The surface that this binder covered, on the transcriptional regulator GcvA from Alphaproteobacteria, combined an exposed strand, offering backbone hydrogen bonds, with neighboring helices that presented small hydrophobic side chains alongside acidic and basic ones. The sequence used may be one domain of the protein. Everything said here about structure and binding, outcomes included, was computed and not measured, so whether any of these designs really binds is unknown.

Target, GcvA: MRPHLPPLNALKAFEAAARHESFTRAAEELCVTQRAVSHQVKALESELAVKLFNRERQRLIITEAGRDYLAVIRDALDRIAVGTERLLQRQSAGVLTVSTSPDFAAKWLVHRLGHFAEAHSGIDLRVSATMHHVDFAREEVDLAVRHGDGNWPGLEAIRLSSERLFAVCSPKLLSGRHRIRAVGDILKFPLIHLDNRSDWANWLRGVGIDDADVTHGPVLNRASMVIDAAINGQGIALARTTLAAWDLINGRLALAFSESTPLSKTYWIVCPKASAAQPKIVTFRDWLLDEASGDLRQLKSVVGTSKTKPW

Starting binder, a 71-residue minibinder: SDTEIIVWVSPSGRVFTVETEDDDGRLRVVLGSAEDVAAVLAGNLTADEAVARLRADEKRFLPELRREAAN

Folding the sequences together gives this model.
Amino acid sequence: MRPHLPPLNALKAFEAAARHESFTRAAEELCVTQRAVSHQVKALESELAVKLFNRERQRLIITEAGRDYLAVIRDALDRIAVGTERLLQRQSAGVLTVSTSPDFAAKWLVHRLGHFAEAHSGIDLRVSATMHHVDFAREEVDLAVRHGDGNWPGLEAIRLSSERLFAVCSPKLLSGRHRIRAVGDILKFPLIHLDNRSDWANWLRGVGIDDADVTHGPVLNRASMVIDAAINGQGIALARTTLAAWDLINGRLALAFSESTPLSKTYWIVCPKASAAQPKIVTFRDWLLDEASGDLRQLKSVVGTSKTKPW
Amino acid sequence: SDTEIIVWVSPSGRVFTVETEDDDGRLRVVLGSAEDVAAVLAGNLTADEAVARLRADEKRFLPELRREAAN
């Protein structure tokens, strides 16, 4: 037996009136009379035996109960609208579903999607951000961006970029009297760690500092959190080229020191071989590669144009 | 836990629709800018904080989403 629900039109009237803080503006949006909106809201309040608005001094003021209910109703209506849009779009050959990690989505992909959408309006892009690698046989995903070594049997894998590990921080940490002249000066700052403290010890060894004291500084469990902590001036972080690129290019991050260490794993564009030639997949793949290539050129200007002593 | 976050981008490229779960496991559908969505994806916010951040900007982007949904 289906649970009892208030009438949908009454819920729509309630949400619109709350958002506009006006029955008149809600009525304009819903293409009905103000009287109809007011009636629907009053009927809803009567059915629930709860006031959702106070109407004081010609002002429409939501009650505490109304605010709590609004959160539920807004989410429900938005879910229906998104589901309807996805239904209509899934009947279109232009929907492209991309799976990637939340870190890659946060630090690299989402900031660029606006340009993709403008340039390729025939492709409706859906991004699924999850920590697991997608199973193309069981999930409706066209293409993925994965971090790894490129070895996924049965899949087409194209390298997005090469990776190095850089010490990065807010440019504000480098201003004033606390300069980094030698790699050892990094240890004068808090170190921001990902998962453990050994990555900093290994990186410092790789750039010539053995037995560094890496026992201080916060330990975070997401690469994007580590980068954002560095942007906020909380210390110096180790960052992969790809995940740091957008913030380095846009000046929110700076290199704390010019040296870097190589990484064997990087990001790959992955899809089933049977579908790799579909126009929407080729379009997005080529766009990803063009963006990464542009990053490399801009990063060479930041990293590779320095003289032998780049500070 | 592996929480899936679904992101749609509007044809204008300025408005994003996000499907995510709050701290109580309720599915939320919210709107935001690329900057707001990136903050949610970065993991710096609890799920409730993420929903609240997107809600704060929703008034700005809802008209754009509605125009695009009508097409």

In the starting model, the binder's first strand ran beside the target's strand. Ile5 and Val7 paired through their backbones with the target's Ala129 and Val127, while Ile6 and Trp8 lay over Arg126. Asp2 and Glu4 made polar contacts at one end of that strand. The binder's first helix set Val37, Ala38 and Leu41 against the target's Val110, Ala105 and Ala106, and the loop after it approached Arg222, Ser224 and Asp228. This design was the first incumbent.

## Variant 1: D2Y and L41F

The replacements were D2Y, in the N-terminal loop, and L41F, in the first helix. Asp2 had hydrogen-bonded to His132 and to the backbone of Met131. Leu41 had rested against Ala105 and Ala106, while its backbone bonded to Arg222.

Set against the incumbent, the D2Y/L41F variant was predicted to be a far weaker binder, so the incumbent stayed. Neither new side chain could be placed reliably. One plausible reason is that Tyr lacks the negative charge Asp2 had brought to its polar contacts.

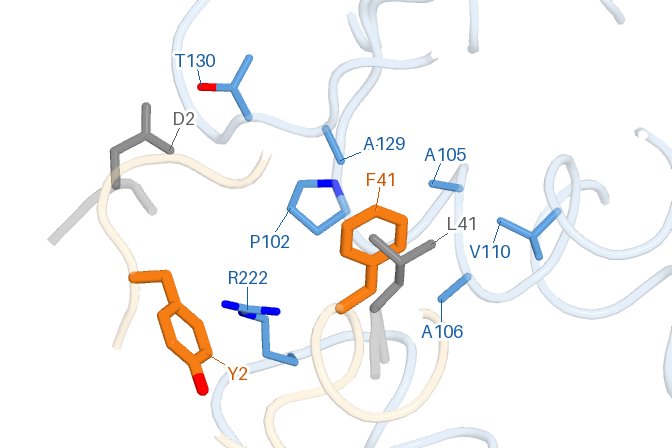
L41F and D2Y, with old side chains in gray, new ones in orange and target residues in blue, including Ala105, Ala106, Val110, Thr130 and Arg222. These views use one predicted model apiece and draw its polar contacts as dashes; the text follows the consensus of the predictions, so the two can differ.

## Variant 2: E4M, P11D and G43A

Three loop residues changed. Glu4 had hydrogen-bonded to Ser128, Pro11 had sat lightly near Ala117 and Glu118, and Gly43 had come close to Arg222 and Met225.

Standing against the incumbent: the set E4M, P11D, G43A was predicted to underperform it by a wide margin. It was not carried forward, and its modelled contacts were too uncertain to read. Met has no polar group suited to replacing Glu4's hydrogen bond, which may have contributed.

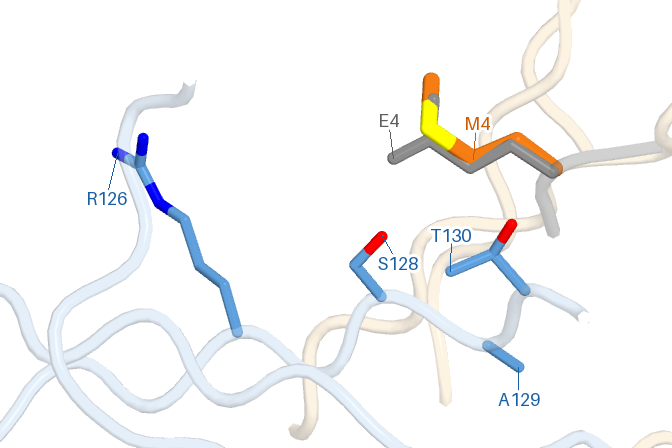
E4M beside the target's Arg126, Ser128, Ala129 and Thr130.

## Variant 3: V7I, L27P and V37T

Val7, in the first strand, had paired with Val127 through its backbone. Leu27, in the third strand, had only grazed Arg79. Val37, in the first helix, had lain against Val110.

Here V7I, L27P and V37T together raised predicted binding, and the variant became the new incumbent. Ile7 kept the backbone pairing, Thr37 still lay against Val110, and Pro27 had no lasting contact. Asp2 even lost its bond to His132. The contacts therefore don't explain the gain, and it can't be assigned to any one replacement.

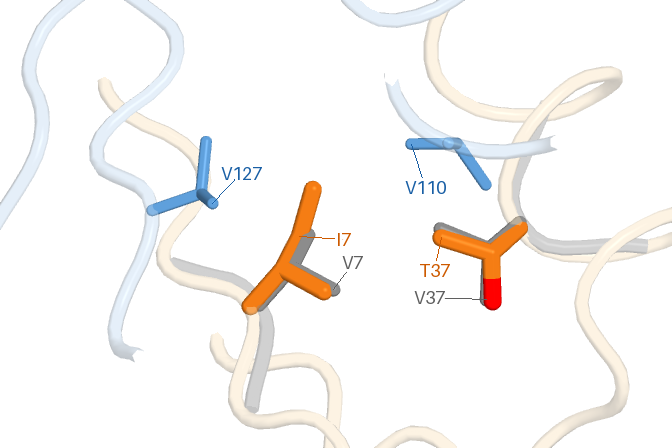
V7I and V37T, with the target's Val110 and Val127.

## Variant 4: D2L, I7Q, S10L and G13L

Asp2 now lay lightly near Thr130 and Met131, and Ile7 paired with Val127. In the loop between the first two strands, Ser10 skimmed Ala117, and Gly13 sat near Gly114 and Ala117.

Following D2L, I7Q, S10L and G13L, the binder–target complex showed severely impaired predicted binding, and the incumbent was kept. No new contact could be trusted. Leu is much bulkier than Gly, so crowding at position 13 is one possible cause among several.

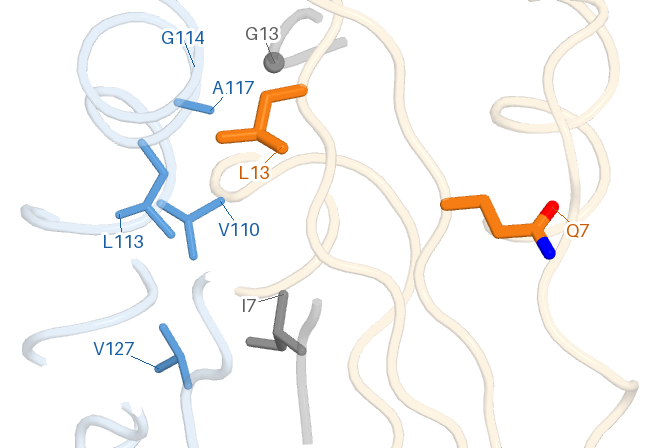
I7Q and G13L, with the variant laid onto the earlier design's pose, near Val110, Leu113, Gly114, Ala117 and Val127.

## Variant 5: S12N, G43L and N44H

Ser12 had brushed Glu118. Gly43 had sat near Arg222, Ser224 and Met225, and its neighbor Asn44 had hydrogen-bonded to Asp228.

S12N, G43L and N44H, when placed in the incumbent, shifted predicted binding strongly in the unfavorable direction, and the incumbent remained. His44 gained hydrogen bonds to Arg222 and Ser224 and lay over Arg222 and Met225, but the bond to Asp228 was gone. Leu43 found no lasting contact, and Leu41 lost its backbone bond to Arg222. The larger side chain at position 43 may have disturbed this loop.

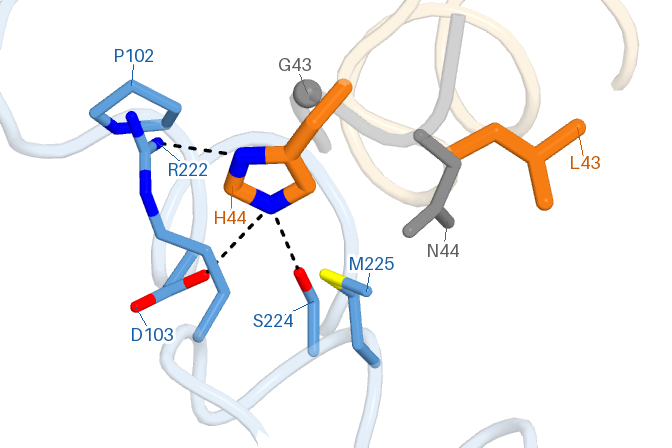
N44H and G43L, with the old binder laid onto the new pose, near Arg222, Ser224 and Met225.

## Variant 6: W8M, A34F and A38N

Trp8, in the first strand, had covered Val95 and Arg126. In the first helix, Ala34 had come near Val110, and Ala38 had nestled against Ala106.

The W8M/A34F/A38N variant, set against the incumbent, was predicted to be a much weaker binder, so nothing was carried forward. The model gave no dependable placement for the new residues. Asn is larger and more polar than Ala, a plausible mismatch beside Ala106, though the other two replacements may matter as much.

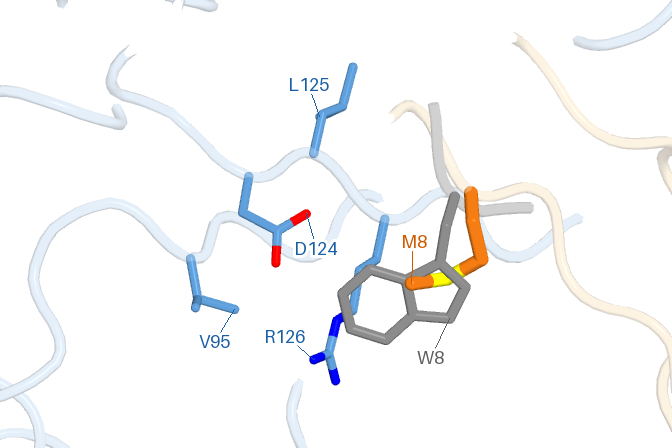
W8M, with the target's Val95, Asp124, Leu125 and Arg126.

## Variant 7: I5W, I6V, I7E and A38E

Ile5 and Ile7 had paired with Ala129 and Val127 through their backbones, and Ile6 had covered Arg126 and Ser128. Ala38 had again rested on Ala106.

Standing against the incumbent: this set was predicted to fall far short, and the incumbent held. The interface could not be modelled with confidence. Glu38 would bring a charge to Ala106, which has no charge to pair with it; that may be part of the problem.

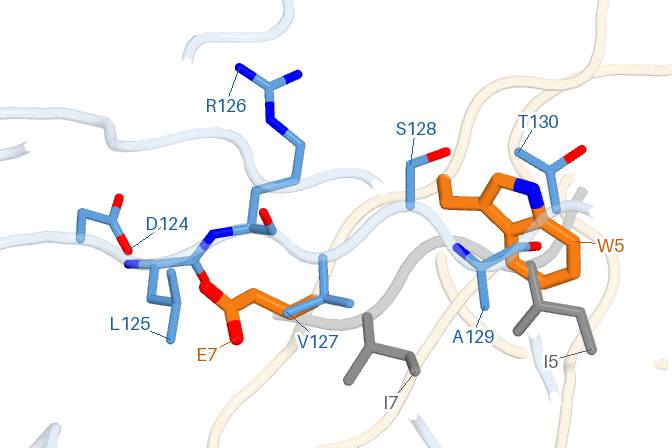
I7E and I5W, with the variant laid onto the earlier design's pose, along the target's Asp124 to Thr130.

## Variant 8: N44D and D57F

Asn44 had hydrogen-bonded to Asp228. Asp57, in the second helix, had made no lasting contact with the target.

Here N44D and D57F together raised predicted binding, and this variant became the incumbent. Asp44 lay against Asp228, placing like charges close together, while Phe57 still met nothing on the target. Neither observation accounts for the improvement, so its source stays open.

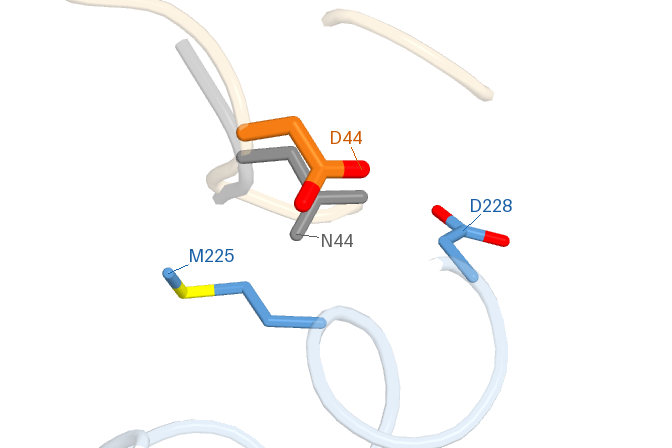
N44D, with the old binder laid onto the new pose, beside Met225 and Asp228.

## Variant 9: T3V, D23E, P27L and V30F

Thr3 had lightly approached Ala129. Asp23, Pro27 and Val30 had no lasting contact with the target.

Following T3V, D23E, P27L and V30F, the complex showed impaired predicted binding, and the incumbent stayed. Val3 reached Ala129 and Thr130, but only lightly, and the other three remained without contacts. The interface offers no explanation.

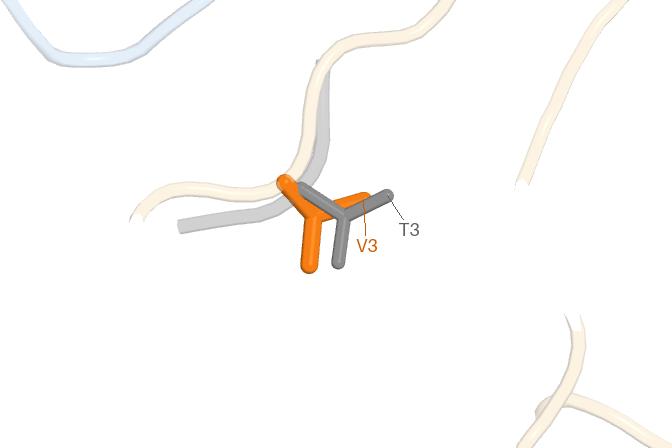
T3V, with no target residue close enough to be drawn.

## Variant 10: E4F, W8Y and A38M

Glu4 had hydrogen-bonded to Ser128 and lain against Thr130. Trp8 had covered Val95 and Arg126, and Ala38 had rested on Ala106.

E4F, W8Y and A38M, when placed in the incumbent, shifted predicted binding strongly for the worse, and they were dropped. No reliable new contacts emerged. Phe can't supply the side-chain hydrogen bond that Glu4 had made, a likely but unproven contributor.

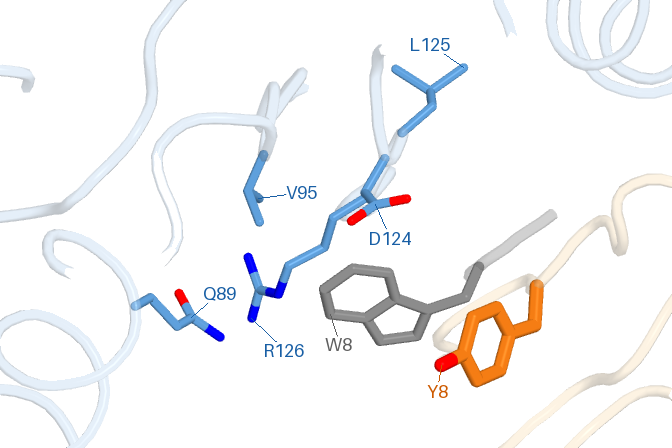
W8Y, with the variant laid onto the earlier design's pose, near Gln89, Val95, Asp124, Leu125 and Arg126.

## Variant 11: T3I and T46S

Thr3 had lightly met Ala129, and Thr46, in a loop, had touched nothing lasting.

The T3I/T46S variant, set against the incumbent, was predicted to be an equivalent binder, so the incumbent was retained. Ile3 kept the same light contact and Ser46 had none, in keeping with the lack of change.

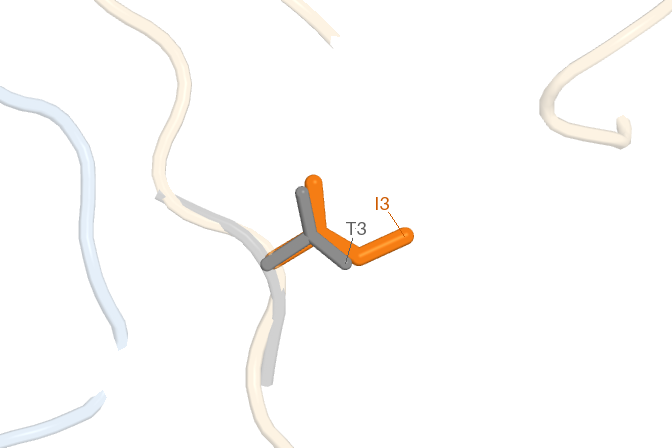
T3I, with the old binder laid onto the new pose and no target residue close enough to be drawn.

## Variant 12: W8R, S12D, A56K and P63A

Trp8 had covered Val95 and Arg126, and Ser12 had skimmed Glu118. Ala56 and Pro63, in the second helix, had no lasting contact.

Standing against the incumbent: W8R, S12D, A56K and P63A were predicted to outperform it, and the variant took its place. Arg8 formed salt bridges with Glu85 and Asp124 and lay against Gln89 and Arg126. Asp12 stayed lightly near Glu118, and the helix replacements made no contacts. A positive charge between two acids is a reasonable explanation, though the four changes were not separated.

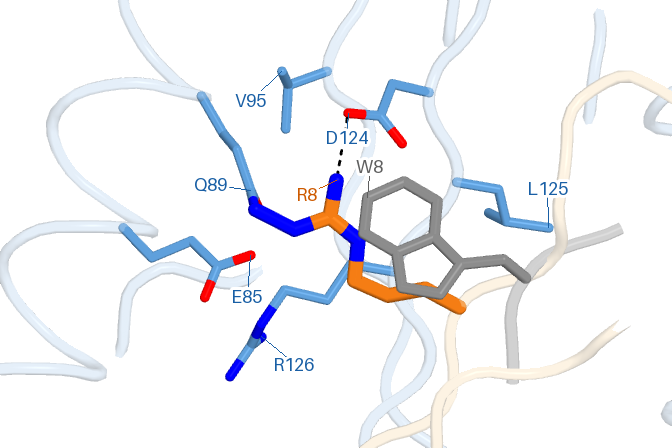
W8R, with the target's Glu85, Gln89, Val95, Asp124, Leu125 and Arg126.

## Variant 13: T3I and G43S

Thr3 had made its light contact with Ala129, and Gly43 had sat near Arg222 and Met225.

Here T3I and G43S lowered predicted binding, and the incumbent stayed. Ser43 gained a backbone hydrogen bond to Arg222, and Asp44 gained one to Asn221. However, Asp2 lost its contacts with Met131, and Ile6 no longer lay on Arg126. Those losses may outweigh the gains. T3I had appeared neutral alongside T46S, which makes G43S the likelier culprit without proving it.

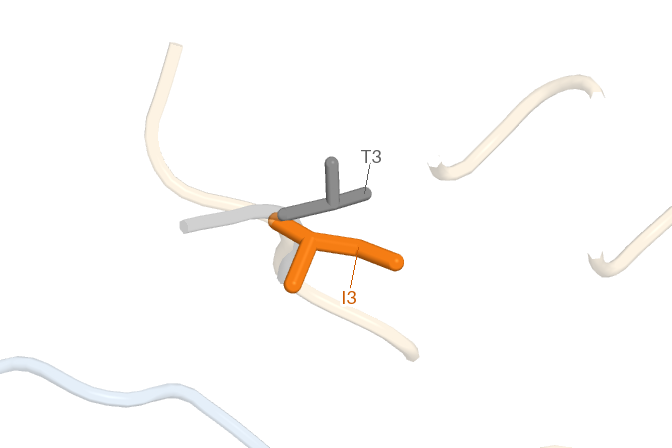
T3I, with no target residue close enough to be drawn.

## Variant 14: E4Q, R8K, V9S and G43D

Glu4 had bonded to Ser128, Arg8 had bridged Glu85 and Asp124, Val9 had rested on Leu113 and Ala117, and Gly43 had sat near Arg222 and Met225.

Following E4Q, R8K, V9S and G43D, the complex showed impaired predicted binding, and the incumbent was kept. Gln4 preserved its hydrogen bond, and Asp43 gained a backbone bond to Arg222. Lys8 held Asp124 but lost Glu85, and Ser9 lost Ala117. The missing salt bridge is a plausible reason, though not an isolated one.

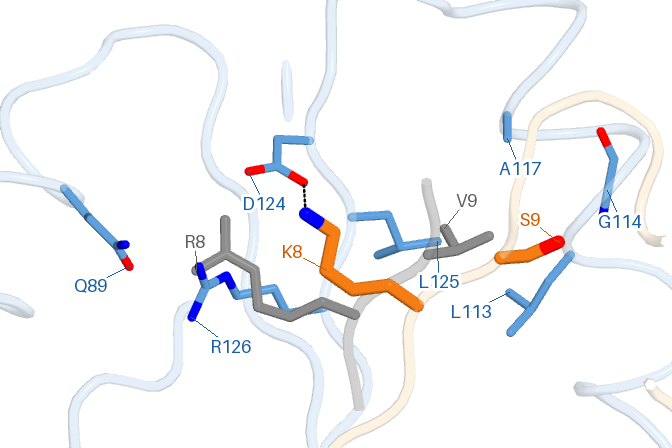
R8K and V9S, near Gln89, Leu113, Ala117, Asp124 and Arg126.

## Variant 15: D2L, A42T and D44Y

Asp2 had hydrogen-bonded to the backbone of Met131, Ala42 had bonded to Ser224 through its own backbone, and Asp44 had lain close to Asp228.

D2L, A42T and D44Y, when placed in the incumbent, shifted predicted binding sharply in the unfavorable direction, so the incumbent stood. Leu2 made no lasting contact. Thr42 lay on Ser224 and Met225 without the backbone bond, and Tyr44 only grazed Arg222 and Met225. Leu's inability to hydrogen-bond through its side chain may explain part of the loss.

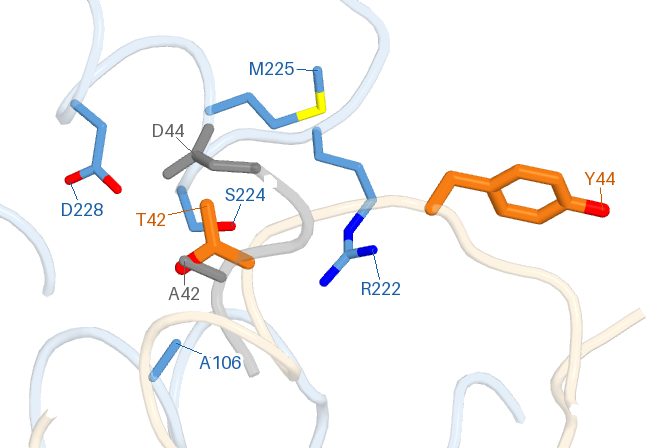
A42T and D44Y, near Ala106, Arg222, Ser224, Met225 and Asp228.

## Variant 16: E4I, I5F, I6M and D44Y

Glu4 had bonded to Ser128, Ile5 had paired with Ala129, Ile6 had covered Arg126 and Ser128, and Asp44 had lain against Asp228.

The E4I/I5F/I6M/D44Y variant, set against the incumbent, was predicted to be a weaker binder and was not adopted. Phe5 kept the backbone pairing and Met6 kept its contacts. Ile4 rested on Thr130 but lost the hydrogen bond to Ser128, and Tyr44 moved onto Met225. The lost polar contact at position 4 is one likely factor.

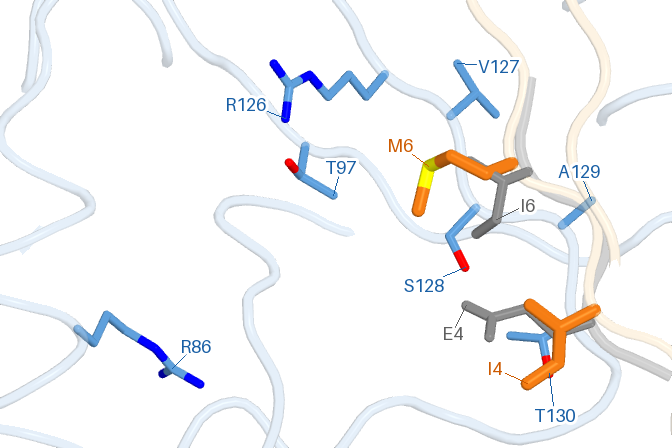
I6M and E4I, near Arg126, Val127, Ser128, Ala129 and Thr130.

## The final design

The overall best was the incumbent set by W8R, S12D, A56K and P63A, which also carried V7I, L27P, V37T, N44D and D57F. Its predicted improvement over the start was large.

Final binder: SDTEIIIRVSPDGRVFTVETEDDDGRPRVVLGSAEDTAAVLAGDLTADEAVARLRKFEKRFLAELRREAAN

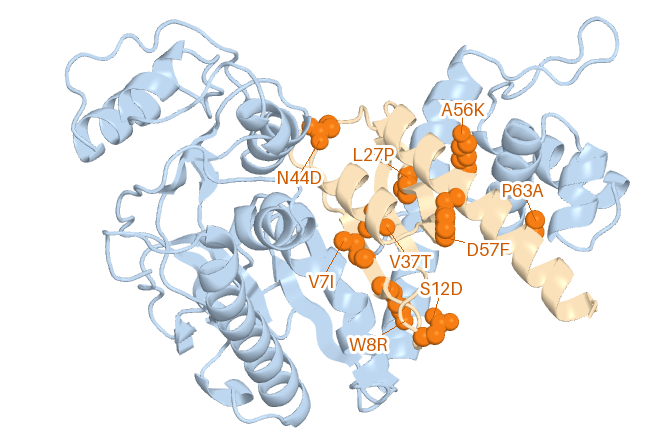
The whole final complex, with the target in pale blue, the binder in pale orange and the side chains that differ from the start as orange spheres.

## What this target wants from a binder

Replacements always came in groups, so these lessons are what the predictions favor, not isolated effects.

The first strand carries much of the interface. The predictions favor hydrophobic Ile at positions 5, 6 and 7, with 5 and 7 pairing with the target's backbone, and Val at position 9 against Leu113 and Ala117. At position 8, Arg suits the acidic Glu85 and Asp124; Lys kept only one of those salt bridges, and the variants with Met or Tyr fared far worse. Beside this strand, Asp2 and Glu4 are best kept as polar contacts, since every variant that replaced either one lost ground. Even Gln4, which kept its hydrogen bond, appeared in a weaker variant. Position 3 seems more tolerant, at least of Ile.

On the first helix, the predictions favor a small Ala38 beside Ala106; Asn, Glu and Met all came with large losses. Leu41 and Ala42 are best retained, and Thr37 is compatible with Val110. In the following loop, Gly43 is the safest choice, because Ala, Leu, Ser and Asp all appeared in weaker variants. Asp44 belongs to the best design, but its closeness to Asp228 leaves its benefit unexplained.

What to avoid, then, is bulk or charge against the small alanines, greasy side chains in place of Asp2 or Glu4, and larger residues at Gly43.